Side-chain swaps in a nanobody against a bacterial NifU C-terminal domain protein

The target was a bacterial NIF system FeS cluster assembly NifU C-terminal domain-containing protein: MNNEIVQKIKDTIEKTRFILQQDGGDIEFVDYKDGIVYVKMQGACVGCSAMNVTLYDGIESILIAEVPEVIGVEPV

The starting nanobody (VHH) was: QLQLVESGGGLVQAGGSMRLSCAASRNIEDAVVGWHRQAPGKQRELVAKISGDVSGVADSVKGRFTISRDNTKNTVYLQMNSLKVEDTAVYYCAARFGGARDIYWGQGTQVTVSS

Predicted structure:
Amino acid sequence: MNNEIVQKIKDTIEKTRFILQQDGGDIEFVDYKDGIVYVKMQGACVGCSAMNVTLYDGIESILIAEVPEVIGVEPV
Amino acid sequence: QLQLVESGGGLVQAGGSMRLSCAASRNIEDAVVGWHRQAPGKQRELVAKISGDVSGVADSVKGRFTISRDNTKNTVYLQMNSLKVEDTAVYYCAARFGGARDIYWGQGTQVTVSS
């Protein structure tokens, strides 16, 4: 039912997946609550500092810019 | 750490306007600040956000609500126009700094729109 917001999020994530896939990683939408997008990160460097930079400086920034209903992202 | 205090709520007639303030205990220029609302029995929803030069409002309030910020006062504002009874809720200010997991919440301010 909140699928319009979730669809905007999924579409935006889809646009950004190639950045992670080029380095053997990936990202999957999990949930949206209270303005926070929850994602599952996949790949060789899950949980490392390089992944955190990509997630917060890259993907989070894009989501905040593209989706009015997003204030942040968090890995699960 | 960070304290947020909402103010400006109250009773207003439908079609009226109201401005909410969210005063922060320290500089929040680097934070994403959101206004959320929760009506009785409903899930809390984000209605507006501001992050740097980017701002936006949820579709349900588009054209009626505007978010702005005064960094010299560490304060974020929500201008609510053309208020409807369905806008009745407790309005919360929330802030999150980039890379941080924590969301800081204010205690909320009640907005009641009467017909």

Residues are numbered sequentially along each chain, without an antibody scheme. Every structure and effect here was computed, and none was confirmed by experiment.

The target site combined a helix (Y56, E60, I64), the following loop (V67 to I71) and a strand (G72 to E74), with D34 and I36 alongside. At the start, the binder's CDR2 residue K49 met the end of that helix, while R96 and R101 in CDR3 paired with target E60 and E74, respectively. Binder V32 and L46 lay against target I71, and framework residues H36, R44 and W105 gathered around target D34. Each trial was compared with the baseline, meaning the best design up to that point.

Trial 1 combined R96L and G99K in CDR3, and the variant won on predicted affinity. R96 had formed a salt bridge with target E60 and a hydrogen bond to the V73 backbone, whereas leucine only brushed target I36, I71 and G72. Binder R101 took over both polar contacts and settled against target Y56, though binder I103 lost its packing with target I36. K99 held no lasting contact. Removing one arginine may have let the other sit better, but this trial could not separate the swaps. Both entered the baseline.

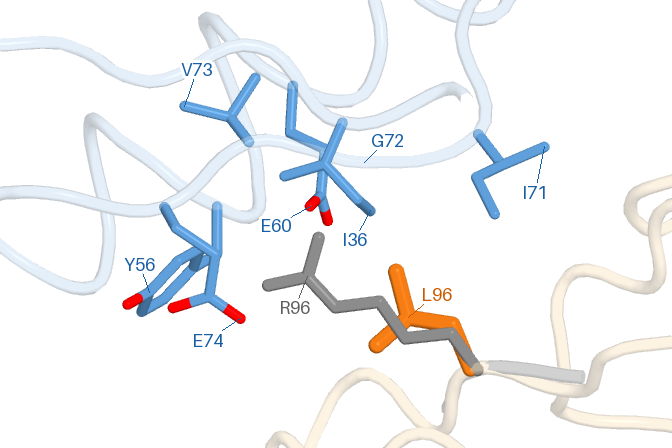
R96L near target I36, Y56, E60 and I71 to E74, with the old side chain gray, the new one orange and target residues blue. The close-ups each come from a single predicted structure, whose polar contacts are dashed; the discussion ignores those that don't recur across predictions.

Trial 2, S55P in CDR2, probably made no difference to predicted binding. Neither serine nor proline kept in touch with the target, and the loop apparently tolerated the stiffer residue. The baseline kept S55.

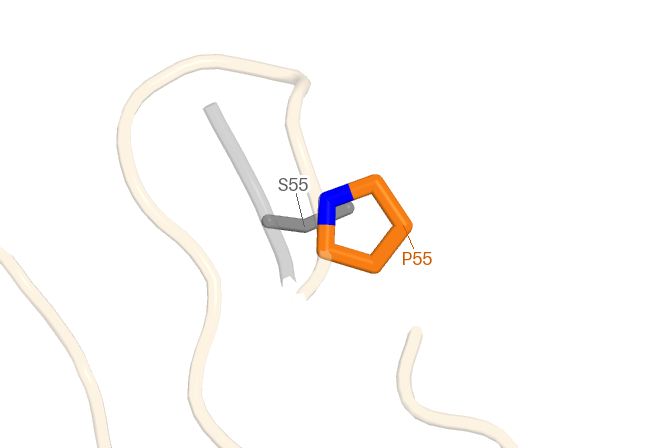
S55P, with no target residue close enough to draw.

In trial 3, the K49E swap seemed to hurt modelled binding badly. Lysine had donated hydrogen bonds to the backbone of target I64, V67, P68 and V70 while resting against I64, P68 and I71. Carbonyl oxygens at the end of a helix suit a positive amine, and a carboxylate would be expected to repel them. The variant could not be placed reliably and was dropped.

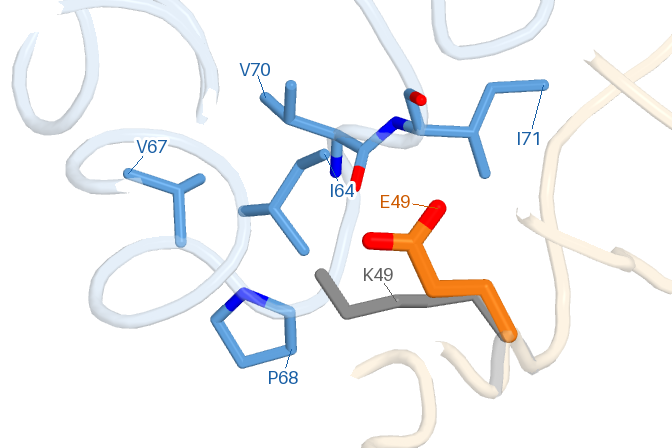
K49E laid onto the baseline pose, beside target I64, V67, P68, V70 and I71.

In trial 4, the effect of L96H on predicted binding was strongly detrimental. Leucine had sat lightly against target I36, I71 and G72, a mostly nonpolar patch. A rigid, polar imidazole may have fitted that space poorly, although the complex was too uncertain to show how. L96 stayed.

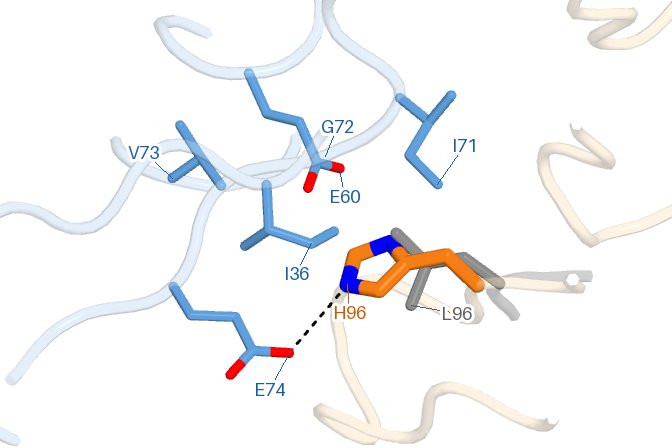
L96H with target I36, E60 and I71 to E74.

Trial 5 was A100S in CDR3, and against the baseline it won on predicted affinity. Neither residue made a steady contact with the target, so the contacts did not explain the gain. An influence on the loop next to binder R101 was one possibility. S100 was carried forward.

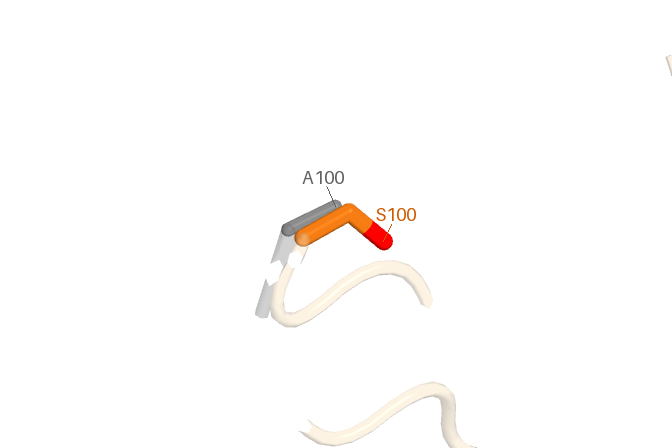
A100S, with no target residue within drawing distance.

Trial 6, K49N, was predicted to impair binding severely, and no dependable binding arrangement emerged. Asparagine can donate hydrogen bonds, but it is short and neutral. It probably could not reach the target carbonyls from I64 to V70 as lysine had, which suggested that avoiding a negative charge was not enough here. K49 was kept.

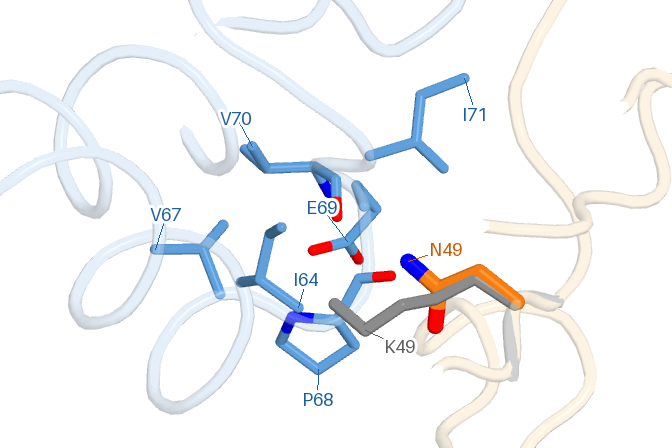
K49N laid onto the baseline pose, near target I64 and V67 to I71.

In trial 7, E29I in CDR1 and V57Y in CDR2 together seemed to hurt modelled binding. Position 29 had no steady target contact with either residue. V57 had grazed target P68, and tyrosine grazed E69 as well. Nearby, binder A58 stopped packing against target E69, and binder D59 lost its salt bridge to target K8 and its backbone hydrogen bond to E69. The pair alone could not show which swap was responsible, and neither was kept.

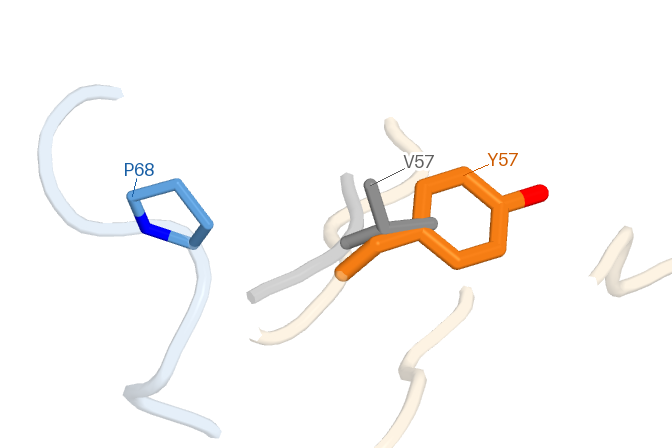
V57Y beside target P68.

In trial 8, the effect of V32K with K49F on computed binding was strongly detrimental, leaving no trustworthy pose. V32 in CDR1 had offered a nonpolar surface to target I71, where lysine would bring a charge. Phenylalanine at 49 could supply none of the original lysine's hydrogen bonds to the target backbone. Either could have done the damage, and both were discarded.

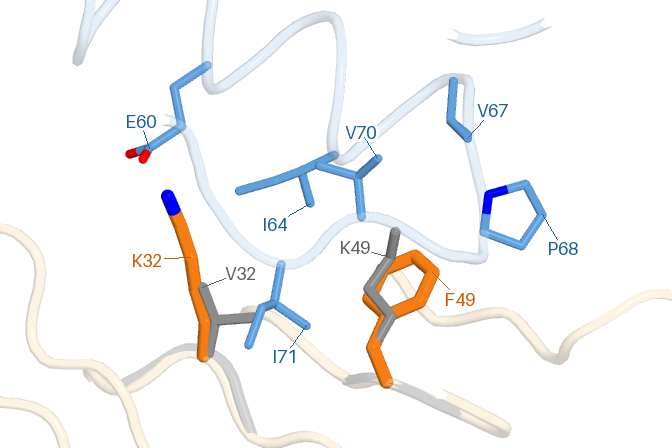
K49F and V32K laid onto the baseline pose, with target E60, I64, V67, P68, V70 and I71.

Trial 9 made V57Y alone, and the variant lost on predicted affinity. Tyrosine again only skimmed target P68 and E69, and the same contacts of binder A58 and D59 with target E69 and K8 disappeared. V57Y was therefore enough to reproduce the loss in trial 7, perhaps because the larger ring displaced the neighboring stretch of binder. V57 stayed.

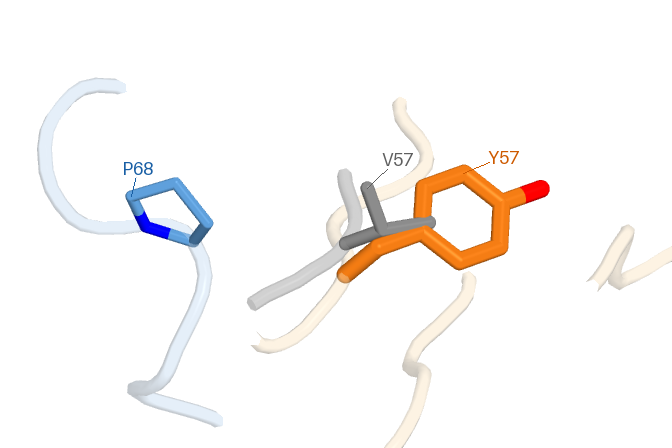
V57Y as a single swap, next to target P68.

Trial 10, R101H, probably impaired binding greatly, going by the prediction. Arginine had bridged target E60 and E74, hydrogen bonded to the V73 backbone and leaned on Y56. Histidine is shorter and mostly neutral, so it was unlikely to span that acidic patch as well. The variant had no reliable placement and was set aside.

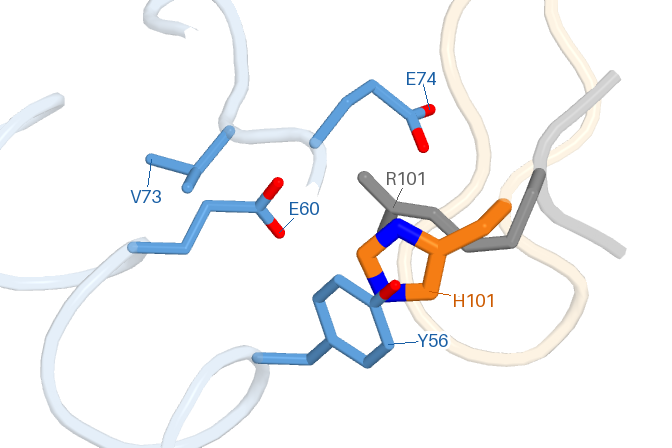
R101H among target Y56, E60, V73 and E74.

In trial 11, V32L with R101N seemed to hurt predicted binding badly, and the complex was too uncertain for its contacts to be read. Leucine added bulk where valine had met target I71, while asparagine lacked the reach and charge that had served target E60 and E74. The previous trial made the lost arginine a plausible cause, but V32L was not isolated. The baseline was unchanged.

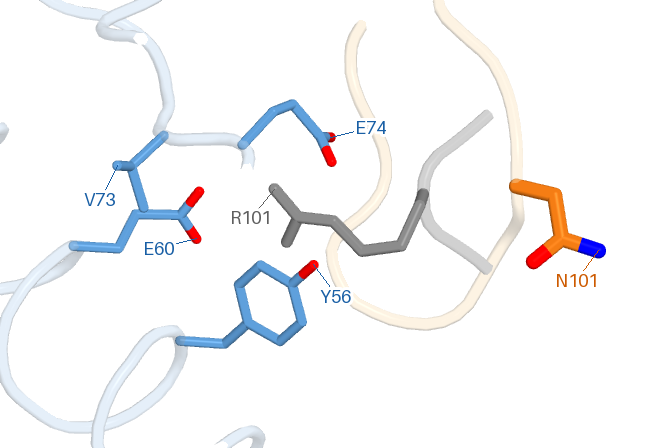
R101N laid onto the baseline pose, with target Y56, E60, V73 and E74.

In trial 12, the effect of R101V on modelled binding was strongly detrimental, again without a convincing pose. A valine side chain can form neither the salt bridges to target E60 and E74 nor the hydrogen bond to V73. It presumably left those groups short of a partner, and R101 was retained.

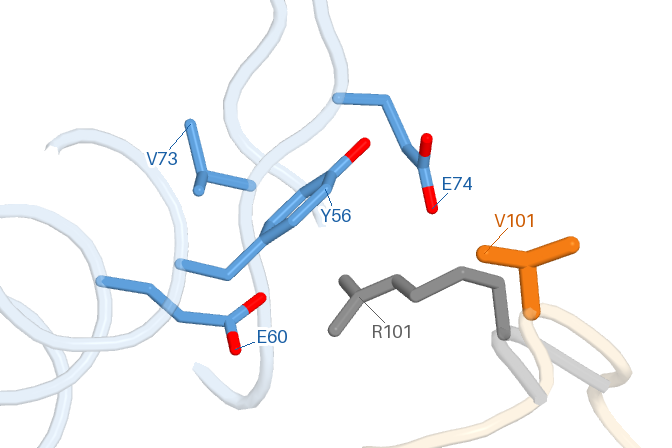
R101V laid onto the baseline pose, near target Y56, E60, V73 and E74.

Trial 13 paired S51W and A58R in CDR2, and the variant lost heavily on predicted affinity. Tryptophan pressed against target I64, which serine had hardly reached, and arginine still lay against target E69 as alanine had. However, binder D59 lost its salt bridge to target K8 and its backbone hydrogen bond to E69. As with V57Y, added bulk may have disturbed that edge of the interface, though the blame could not be divided. Neither swap was kept.

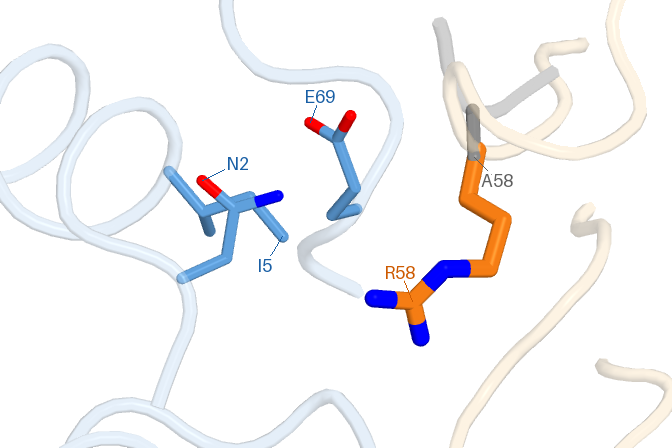
A58R with target N2, I5 and E69.

Trial 14, G56F in CDR2, was predicted to impair binding severely. The binder's glycine had just touched target P68, and the phenylalanine variant could not be positioned with confidence. There may have been no room for a ring, or the loop may have needed a backbone shape that glycine adopts easily. G56 stayed.

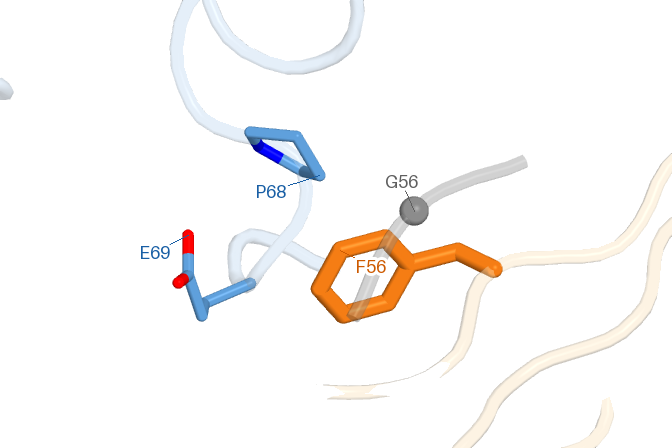
G56F near target P68 and E69.

In trial 15, the I103L swap in CDR3 seemed to help predicted binding. Isoleucine had made glancing contact with target I71, and leucine had no steady contact at all. In the binder framework, H36 gained a hydrogen bond to the backbone of target D34, while R44 stopped packing against D34 but kept its salt bridge. The benefit was perhaps indirect, through a small shift in how the framework sat. L103 joined the baseline.

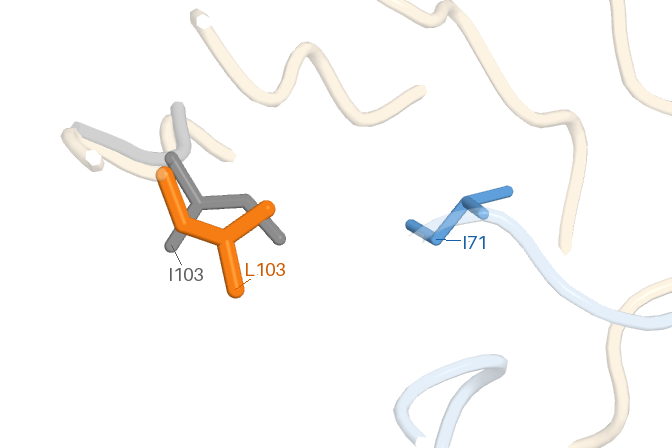
I103L beside target I71.

In trial 16, the effect of L96F on computed binding was detrimental. Phenylalanine packed against target I36, I71 and G72, where leucine had made only light contact, but the hydrogen bond from binder H36 to the target D34 backbone was lost. Filling this spot more tightly may have compromised the fit elsewhere. L96 was kept.

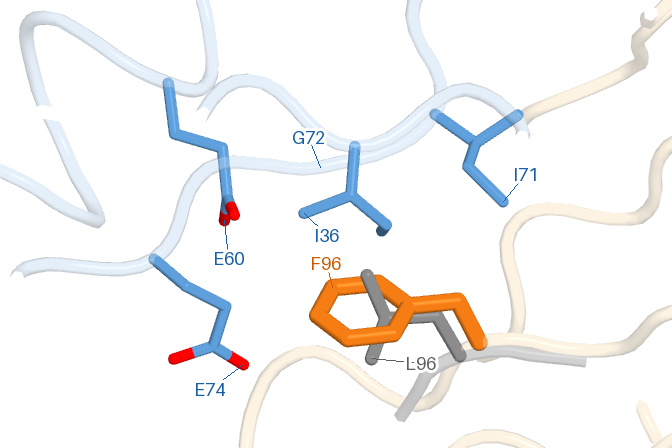
L96F with target I36, E60, I71, G72 and E74.

Trial 17 combined G34L in CDR1 with G56A in CDR2, and the variant lost heavily on predicted affinity. These binder glycines had lain just within reach of target I71 and P68, respectively. Side chains there could have crowded the interface or strained the binder, but with paired swaps and no credible pose, the cause remained open. Both glycines stayed.

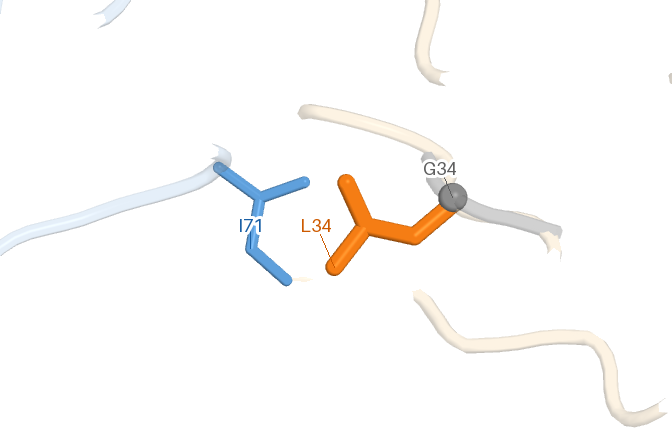
G34L laid onto the baseline pose, next to target I71.

Trial 18 repeated R101H, now on the baseline carrying L103, and it was again predicted to impair binding greatly. This time the contacts could be read. Histidine still lay against target Y56, but it made hydrogen bonds to E60 and E74 in place of salt bridges and missed the V73 backbone. Binder H36 and R44 rearranged around target D34, binder K49 lost its hydrogen bond to target P68, and binder A58 came off target E69. Touching the same acids was apparently no substitute for arginine's charge and length, and R101 remained.

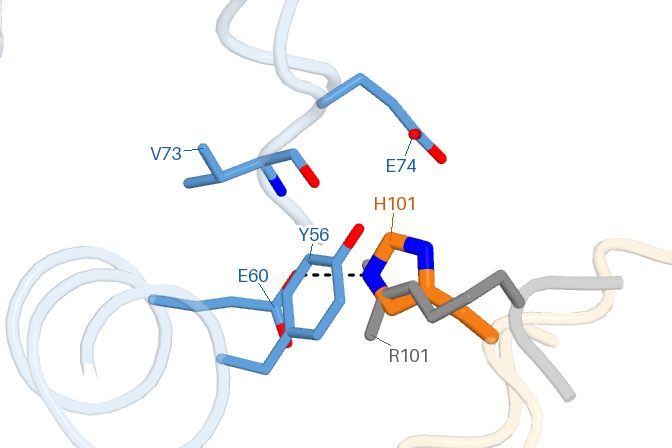
R101H with target Y56, E60, V73 and E74.

In trial 19, the L96R swap restored the starting residue and seemed to hurt modelled binding. Locally, arginine looked better than leucine, packing against target I36, I71 and G72, bridging E60 and E74, and bonding to the V73 backbone. Yet binder R101 lost its salt bridge to target E60, and binder H36 and D59 lost their hydrogen bonds to target D34 and E69. The arginines probably competed for one acidic patch. This supported a contribution from R96L in trial 1, and leucine stayed.

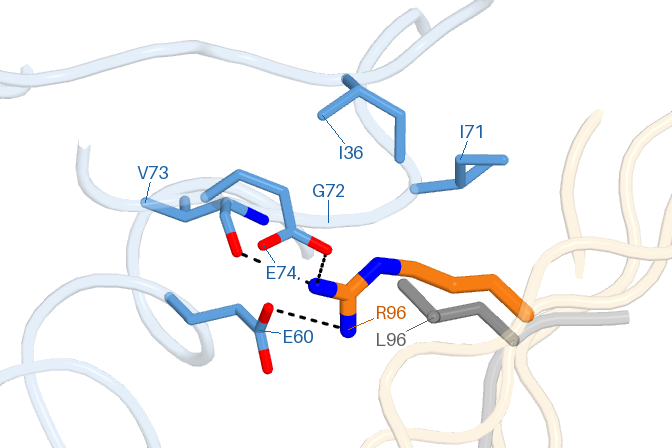
L96R near target I36, E60 and I71 to E74.

The best design overall came from trial 15 and carried R96L, G99K, A100S and I103L. Its predicted binding was far better than that of the start, with moderate confidence in the modelled interface. Its sequence was: QLQLVESGGGLVQAGGSMRLSCAASRNIEDAVVGWHRQAPGKQRELVAKISGDVSGVADSVKGRFTISRDNTKNTVYLQMNSLKVEDTAVYYCAALFGKSRDLYWGQGTQVTVSS

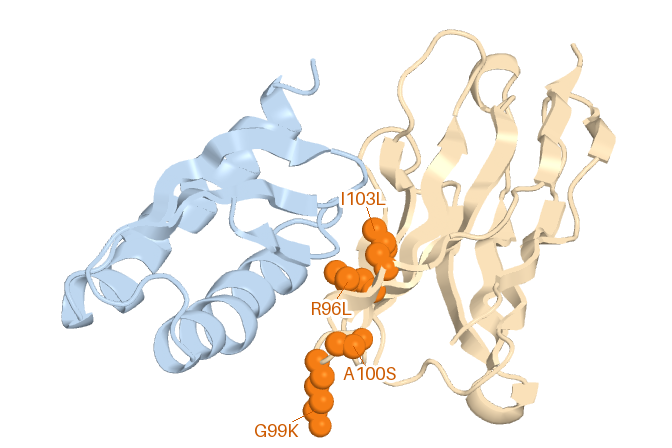
The whole final complex, with the target pale blue, the binder pale orange and side chains that differ from the start as orange spheres.

For this target, the predictions favored a binder with two long, positive anchors. One was lysine at 49, reaching the target's backbone carbonyls from I64 to V70. The other was arginine at 101, spanning target E60 and E74 while meeting Y56 and the V73 backbone. Every variant that replaced either fared far worse. Around them, binder V32 and L46 gave target I71 nonpolar cover, binder H36, R44 and W105 held target D34, and binder A58 and D59 engaged target E69 and K8, although these supporting positions were not tested singly.

The predicted gains all came from CDR3 swaps whose new side chains made little or no target contact. Position 96 did best with leucine, ahead of an aromatic ring or a second arginine, while serine was favored at 100 and leucine at 103. K99 came along without being isolated. The predictions argued against adding bulk at binder positions 56 and 57 and, less directly, at 34, 51 and 58. They also argued against judging a swap by its own contacts, since richer local packing repeatedly came with lost polar contacts elsewhere and a poorer design.